Design review of a nanobody against ribosomal protein uS10

The target is small ribosomal subunit protein uS10: MAKQKIRIRLKAYDHRILDQSAEKIVETAKRSGASVSGPIPLPTEKSVYTILRAVHKYKDSREQFEMRTHKRLIDIVNPTPQTVDALMRLDLPSGVDIEIKL

The starting nanobody, numbered sequentially rather than by an antibody scheme, is: EVKLVESGGGLVQPGGSLRLSCAASGFGSFFIRMGWYRQTPGKQRDLVADIGIVGGTKYGDSVKGRFTISRDNTKNTVYLQMNSLKPEDTAVYYCAAGSFLGRGYKYWGQGTQVTVSS

Predicted structure:
């Protein structure tokens, strides 16, 4: 018999709200009686942007901006309908992107 | 972009059956709940049925025992089997889905007309 699993991937630029959100999900799932694996940190995605700045007196000004996307993986094992209902009521910050897989 | 595509509506005689389908396209993730609402002109949308990603169904009182909701996660599709249809079931049926935990987002289809008449 295959165990049912909900895989949640969280992404955010701010690691503090990401970890806070992951903790809320884990606690909520555990209180509903489901088993939880994680949160597991996934490799941080880094994007580097180069912007050329033009000024009247000084040419060839360049700046680089780094955007880091932090990621966490949570597996909820043997979730129940009560688990799903509890997660639906959970209030998470808008800066956290959530992806759900089976 | 996310689209919910409804199909299966139409005209049917009282006592007949219809099966509605709602397929999610353009979305690489699953909705934690999906379901059906219906609306008659001049009234608010009423819950018909919904189902969670791991089961757990809810039905409106007027359709219990006659309608069955099911979900195929391999196709990201939800179905509504409507049996023993009555004229009062005539409405526009909308597919709805919640895509994010705790954010109140629901995606809605364009609606499919179900008409039950002699």
């Amino acid at each position: 018999m295959a165990k049912q699993k909900i895989r949640i991937r969280l992404k955010a630029y701010d690691h503090r709200i990401l970890d806070q959100s992951a903790e809320k999900i884990v606690e909520t799932a555990k209180r509903s009686g489901a088993s939880v694996s994680g949160p597991i940190p996934l490799p941080t995605e880094k994007s580097v942007y180069t912007i050329l700045r033009a000024v009247h007196k000084y040419k060839d000004s360049r700046e680089q901006f780094e955007m880091r996307t932090h990621k966490r993986l949570i597996d909820i094992v043997n979730p129940t309908p009560q688990t799903v209902d509890a997660l639906m009521r959970l209030d998470l910050p808008s800066g956290v992107d959530i992806e759900i897989k089976l | 972009e996310v689209k919910l595509v409804e199909s299966g509506g139409g005209l049917v005689q009282p006592g007949g059956s219809l099966r509605l389908s709602c397929a999610a396209s353009g979305f690489g993730s699953f909705f934690i709940r999906m379901g059906w609402y219906r609306q008659t002109p001049g009234k608010q949308r009423d819950l018909v049925a919904d189902i969670g990603i791991v089961g757990g169904t809810k039905y409106g009182d007027s359709v219990k025992g006659r309608f069955t909701i099911s979900r195929d996660n391999t196709k990201n599709t939800v179905y509504l089997q409507m049996n023993s249809l009555k004229p009062e079931d005539t409405a526009v049926y909308y597919c709805a889905a919640g895509s994010f935990l705790g954010r109140g987002y629901k995606y809605w289809g364009q609606g499919t007309q179900v008409t039950v008449s002699s």

Every structure and outcome here comes from computational prediction, and none has been measured.

The first candidate combines G56M in CDR2 with L101Y in CDR3, and is predicted to be damaging. In the starting nanobody, Gly56 only grazes target Pro81, while Leu101 rests against target Ile98. With both side chains enlarged, the nanobody cannot be placed reliably on the target, and neither mutation can be blamed alone. The starting design remains the current lead.

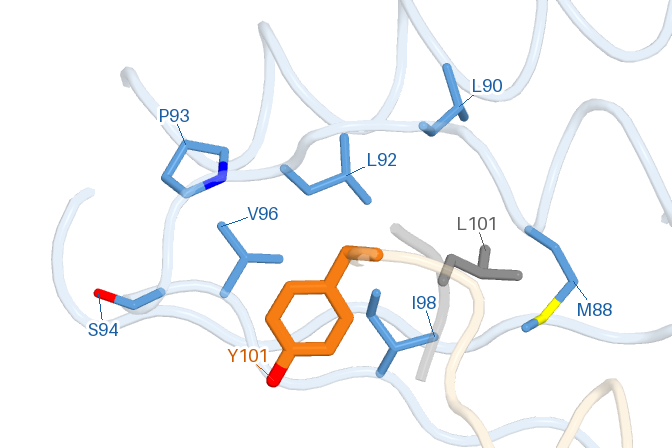
L101Y is shown near target Leu92, Val96 and Ile98, with the old side chain gray, the new one orange and the target's residues blue. Here and below, any dashes link polar atoms that lie close in one sampled model; the description keeps to bonds found in a majority of the models.

F100I, in CDR3, is predicted to be tolerated. The binder's Phe100 lies against target Ile98, and isoleucine keeps that contact while also reaching target Ile8, Leu87 and Ile100. A branched aliphatic side chain suits this hydrophobic patch, but the wider contact brings no clear gain, and the mutation is not kept.

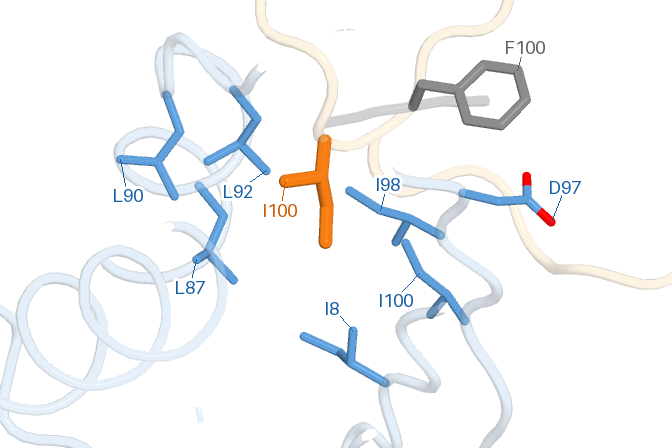
F100I is shown with target Ile8, Leu87, Ile98 and Ile100.

With G52L in CDR2, the modelled interaction gets weaker. The binder's Gly52 has no lasting contact with the target, and the leucine variant has no dependable pose. The cost may be indirect, with the added side chain crowding or reshaping the loop. Glycine stays.

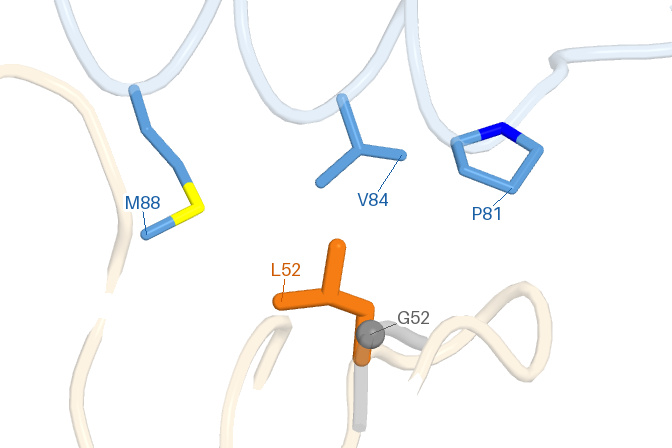
G52L is shown with target Pro81, Val84 and Met88.

Pairing G55Q in CDR2 with L101V in CDR3 has a negative predicted effect. In the current lead, Gly55 sits at the edge of target Pro81 and Leu101 touches target Ile98. The candidate's placement is too uncertain to show what becomes of either contact, or which mutation is responsible. Both are dropped.

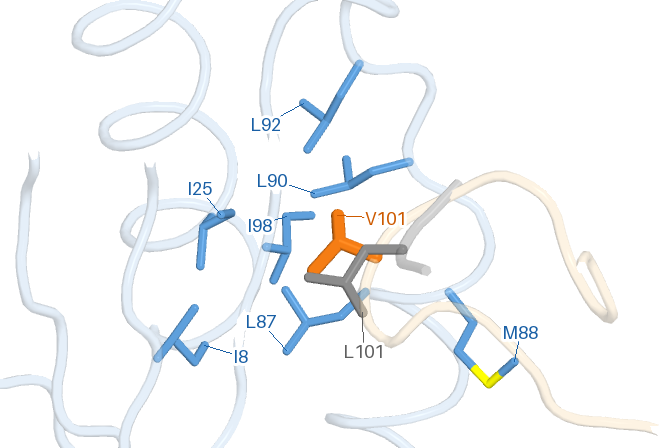
L101V is shown with target Leu87, Met88, Leu92 and Ile98.

A candidate carrying I53F in CDR2 with G102D and R103P in CDR3 is predicted to be severely damaging. In the current lead, Ile53 contacts target Leu102, Gly102 shares a backbone hydrogen bond with target Met88, and Arg103 bonds to the backbone of target Pro93 and Val96. No convincing pose emerges after the changes. Proline removes a backbone NH and restricts the loop, which could disturb this bonding, but its effect cannot be separated from the others. None is retained.

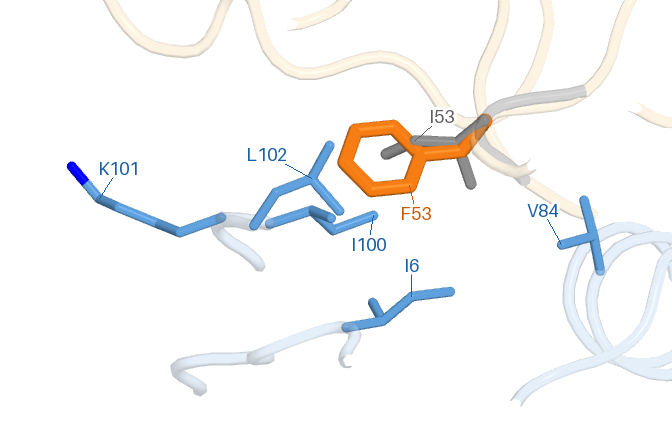
I53F is shown near target Ile6, Ile100 and Leu102, with the variant laid onto the earlier design's pose.

I53P alone makes the modelled interaction weaker. The binder's Ile53 offers a hydrophobic surface to target Leu102, whereas the proline variant has no trustworthy placement. Shorter reach and a constrained CDR2 backbone are both plausible causes. The current lead keeps isoleucine.

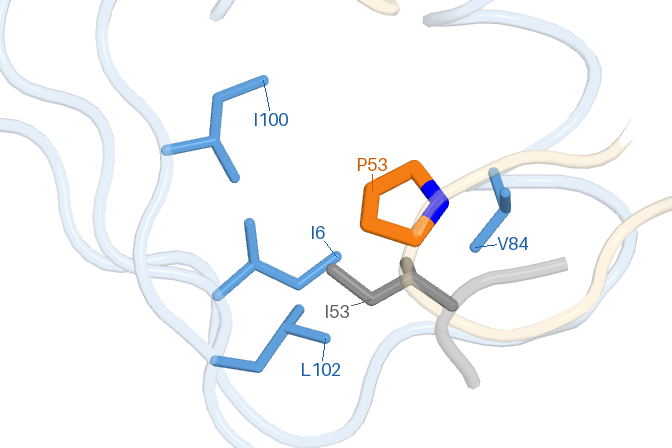
I53P is shown with target Ile6, Val84, Ile100 and Leu102.

The predicted effect of L101F is neutral. Phenylalanine preserves the leucine's contact with target Ile98 and adds target Leu92. A larger hydrophobic group can evidently be accommodated at this CDR3 position, but it offers no advantage and is not adopted.

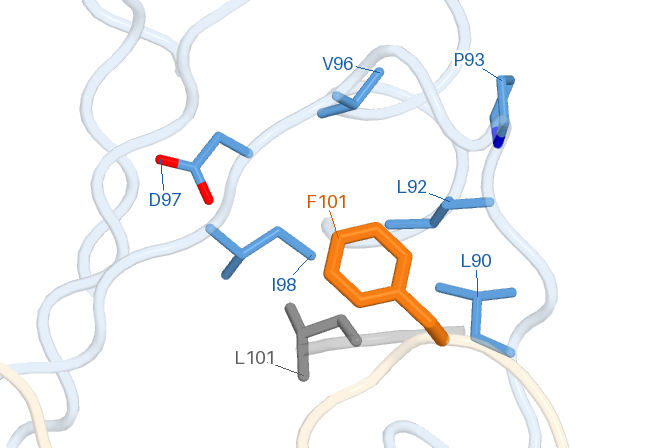
L101F is shown near target Leu92 and Ile98, with the old binder laid onto the new pose.

L101G is predicted to be advantageous. The binder gives up the leucine's contact with target Ile98, and the backbone of Gly101 instead forms hydrogen bonds with the backbone of target Leu87 and Leu92. Nearby, binder Phe100 gains contact with target Met88, and binder Arg103 bonds to the backbone of target Leu92. Glycine's small size and flexibility probably let CDR3 settle close enough for the main chains to pair. This candidate becomes the current lead.

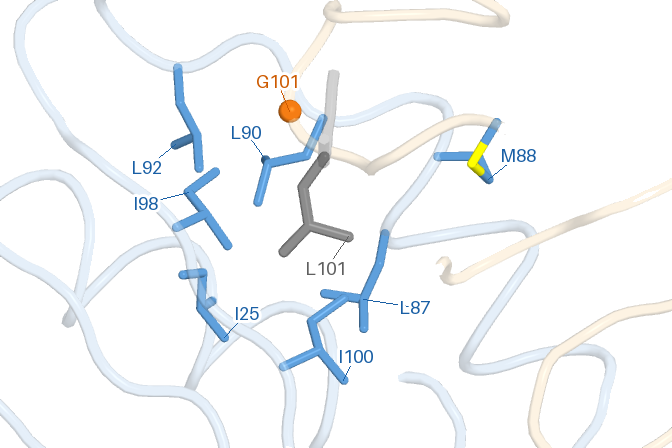
L101G is shown with target Leu87, Met88, Leu92 and Ile98.

With G56I in CDR2, the modelled interaction gets much weaker. The binder's Gly56 makes only glancing contact with target Pro81, and isoleucine leaves the complex without a reliable pose. A bulky, beta-branched side chain may fit this part of the loop poorly, though the contacts cannot confirm it. The mutation is discarded.

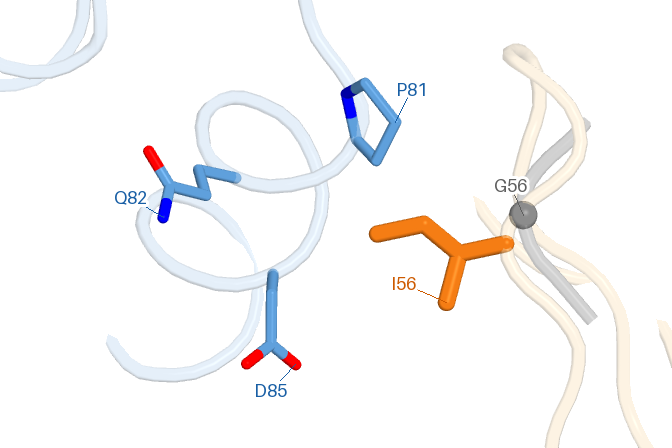
G56I is shown with target Pro81, Gln82 and Asp85.

G28K, in CDR1, has a positive predicted effect. Gly28 has no consistent target contact in the current lead, whereas Lys28 hydrogen bonds through its backbone to target Lys101. Its neighbour Ser29 gains contact with target Glu99 and a bond to the backbone of target Ile100. These hydrogen bonds were also present in the starting design, so replacing the flexible glycine may steady CDR1 against the target's strand. The lysine's charge has no evident partner. G28K is carried forward.

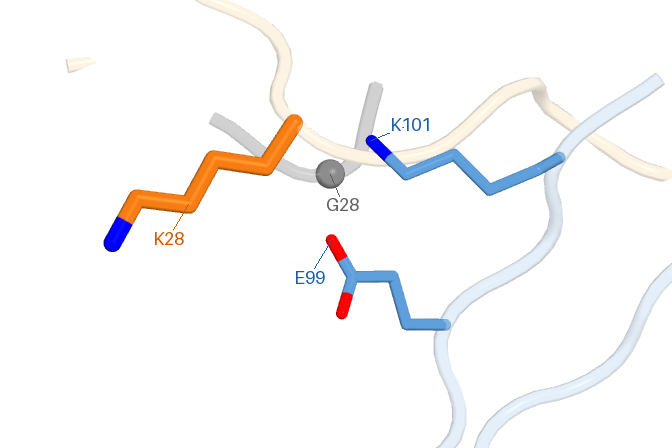
G28K is shown with target Glu99 and Lys101.

Combining V54I in CDR2 with F100I and G102Q in CDR3 makes the modelled interaction stronger. Binder Ile54 keeps the valine's contacts with target Gln4, Ile6, Pro79, Thr80 and Pro81, extends to target Val84, and bonds through its backbone to target Gln4. Binder Ile100 stays against target Ile8, Ile25, Leu87, Ile98 and Ile100, but lacks the phenylalanine's reach to target Met88 and Leu92. Binder Gln102 keeps the glycine's backbone bond with target Leu90.

The surroundings shift too. Binder Ile32 gains contact with target Leu87, binder Ile53 gains target Ile100, and binder Arg103 trades its bonds to the backbone of target Leu92 and Pro93 for backbone pairing with target Met88. Binder Phe30 loses its backbone bond with target Ile100. Closer aliphatic packing may contribute, but no single mutation can be credited, and F100I alone was neutral in the starting design. All three enter the current lead.

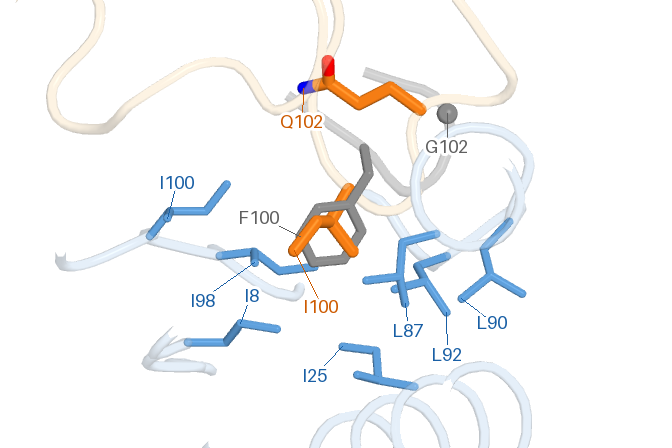
F100I and G102Q are shown with target Ile8, Ile25, Leu87, Leu90 and Ile98.

F30N, in CDR1, is predicted to be tolerated. The phenylalanine's contact with target Leu102 gives way to a backbone hydrogen bond between binder Asn30 and target Ile100. Meanwhile, binder Ile32 and Ile53 lose contact with that same target residue. The new bond and the lost packing may roughly cancel, and the current lead keeps Phe30.

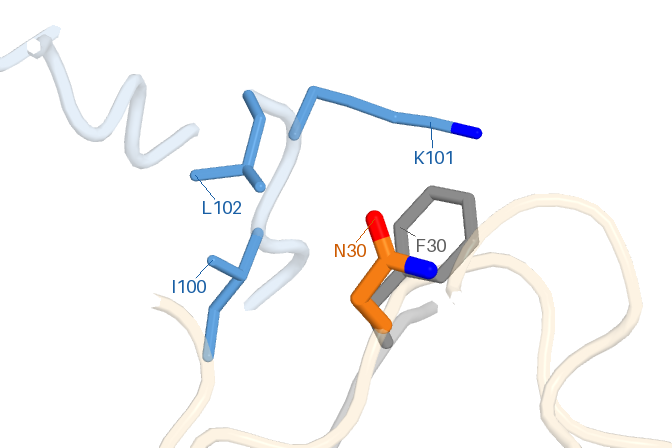
F30N is shown with target Ile100, Lys101 and Leu102.

R103Q, in CDR3, leaves the modelled interaction essentially unchanged. Both residues pair their backbone with target Met88 and Leu90 and lie against target Asp91. Glutamine replaces the arginine's salt bridge to that aspartate with a hydrogen bond, which suggests that the positive charge is dispensable. The mutation is not taken forward.

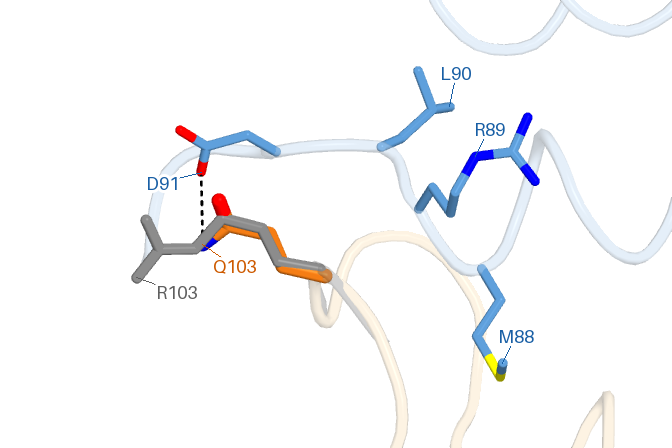
R103Q is shown with target Met88, Arg89, Leu90 and Asp91.

For R33L in CDR1, the predicted effect is neutral. Leucine covers target Val84 and Met88 as arginine does, but cannot form its salt bridge with target Asp85. Binder Lys58 also loses its bridge to that aspartate, while binder Gln102 gains a backbone bond with target Met88. Either these charge pairs add little or the new bond compensates. The binder keeps Arg33.

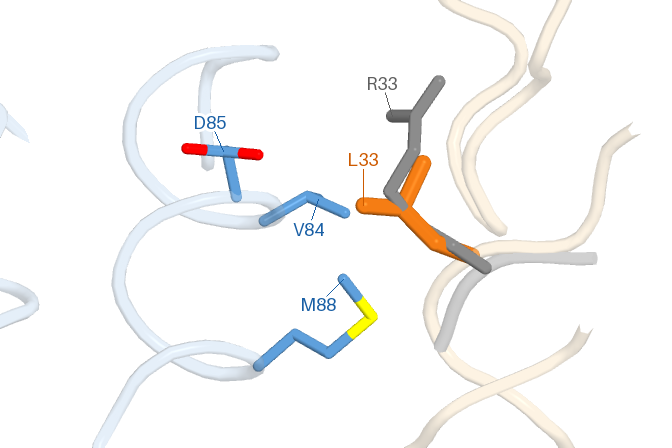
R33L is shown with target Val84, Asp85 and Met88.

G56D in CDR2 together with S99T in CDR3 is predicted to be advantageous. Where Gly56 has no persistent contact, binder Asp56 rests against target Pro81, although this brings its negative charge close to target Asp85. Binder Thr99, like the serine before it, only skims target Leu87, Met88 and Ile100. These contacts do not clearly explain the gain or assign it to either mutation. They do show that position 56 can hold a side chain, so the trouble with isoleucine may lie in its shape or hydrophobicity. Both mutations join the current lead.

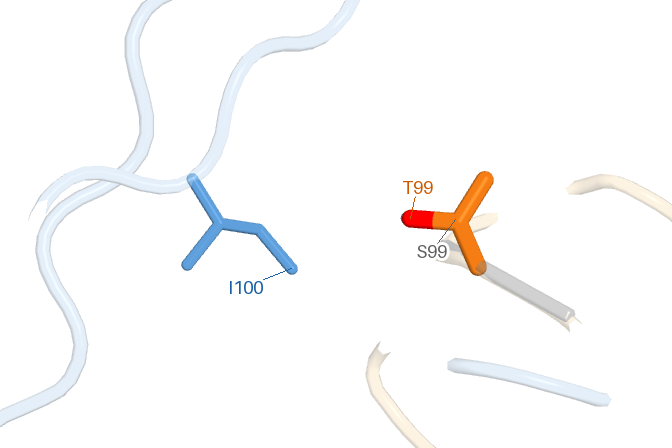
S99T is shown with target Ile100.

With F30R, I53M and I100F, one in each CDR, the modelled interaction gets much weaker. Binder Arg30 and Met53 both lose the contact their predecessors make with target Leu102. Both still touch target Ile100, with which the arginine gains a backbone bond, and the methionine retains target Ile6. Binder Phe100 keeps the isoleucine's partners and adds target Leu92. Next to it, Gly101 exchanges its backbone bonds with target Leu87 and Leu92 for pairing with target Leu90, which binder Gln102 loses. The shifted CDR3 pairing and the lost packing at the target's C-terminus are both possible causes. All three mutations are dropped.

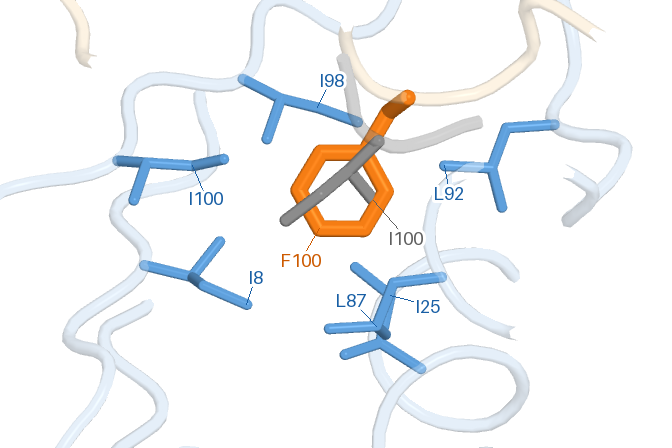
I100F is shown with target Ile8, Ile25, Leu87, Leu92 and Ile98.

R103Q, now made in the lead carrying G56D and S99T, is predicted to be tolerated. Arginine and glutamine make the same backbone bonds with target Met88 and Leu90, and both lean on target Asp91. This supports the inference that the main chain matters more here than the charge. The binder keeps Arg103.

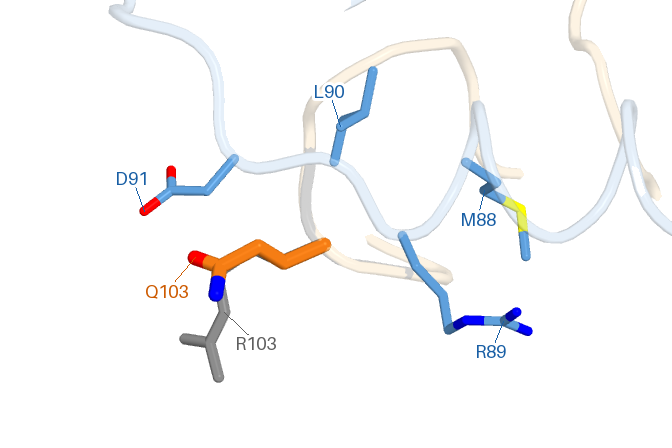
R103Q is shown beside the target stretch from Met88 to Asp91.

G101Y, in CDR3, has a strongly negative predicted effect. Tyrosine lies against target Leu90, Leu92 and Ile98 and keeps the glycine's backbone bond with target Leu87, but loses the bond with target Leu92. Binder Gln102 and Arg103 both lose their backbone pairing with target Leu90, and binder Ile53 parts from target Ile100. Binder Phe30 gains a backbone bond with target Ile100 and contact with target Lys101. The ring probably displaces CDR3 from its close backbone pairing, at a cost that the new contacts cannot repay. Glycine stays.

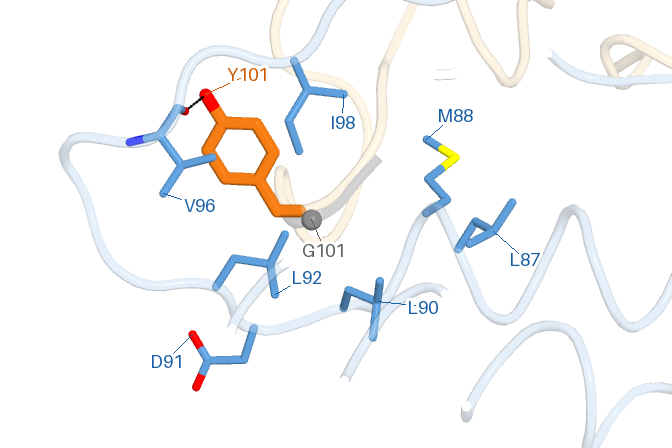
G101Y is shown with target Leu87, Leu90, Leu92 and Ile98.

The best design overall carries G28K, V54I, G56D, S99T, F100I, L101G and G102Q. Its modelled interaction is far stronger than that of the starting nanobody, and its interface is predicted with confidence. Its sequence is: EVKLVESGGGLVQPGGSLRLSCAASGFKSFFIRMGWYRQTPGKQRDLVADIGIIGDTKYGDSVKGRFTISRDNTKNTVYLQMNSLKPEDTAVYYCAAGTIGQRGYKYWGQGTQVTVSS

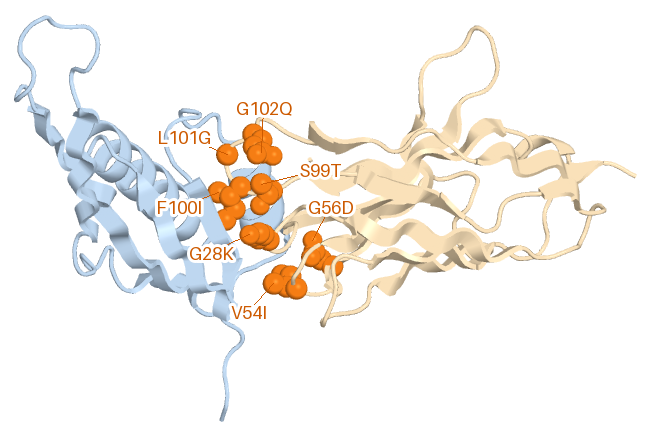
The whole final complex is shown with the target pale blue, the binder pale orange and the side chains that differ from the start as orange spheres.

The predictions favor a binder whose CDR3 backbone, from Gly101 to Gly104, hydrogen bonds with the target's main chain at Leu87, Met88, Leu90 and Leu92. Glycine is the preferred residue among those tried at binder position 101, while position 103 accepts arginine or glutamine. Beside this segment, binder position 100 suits a hydrophobic side chain, isoleucine in the best design, to meet target Ile8, Ile25, Leu87, Ile98 and Ile100. Binder Tyr105 covers target Met88.

The other loops mostly supply hydrophobic packing. Binder Ile32 sits against target Val84, Leu87, Met88 and Ile100, binder Phe30 and Ile53 cover target Ile100 and Leu102, and binder Ile54 lies between target Gln4 and Ile6 on one side and target Pro79 to Pro81 and Val84 on the other. Position 30 also accepts asparagine. Lysine is favored over glycine at binder position 28, perhaps because it helps Ser29 bond to the target's strand, although Lys28 is not itself among the final design's main contacts. Binder Arg33 and Lys58 form salt bridges with target Asp85, but these appear dispensable when position 33 keeps its hydrophobic contacts.

In the binder, the predictions argue against leucine at position 52, proline at 53, tyrosine at 101 and isoleucine at 56, where aspartate is accommodated alongside S99T. Mutations that were damaging only in combination remain suspect but unproven. Above all, the predictions disfavor extra side-chain contact in CDR3 when it comes at the expense of backbone pairing with the target.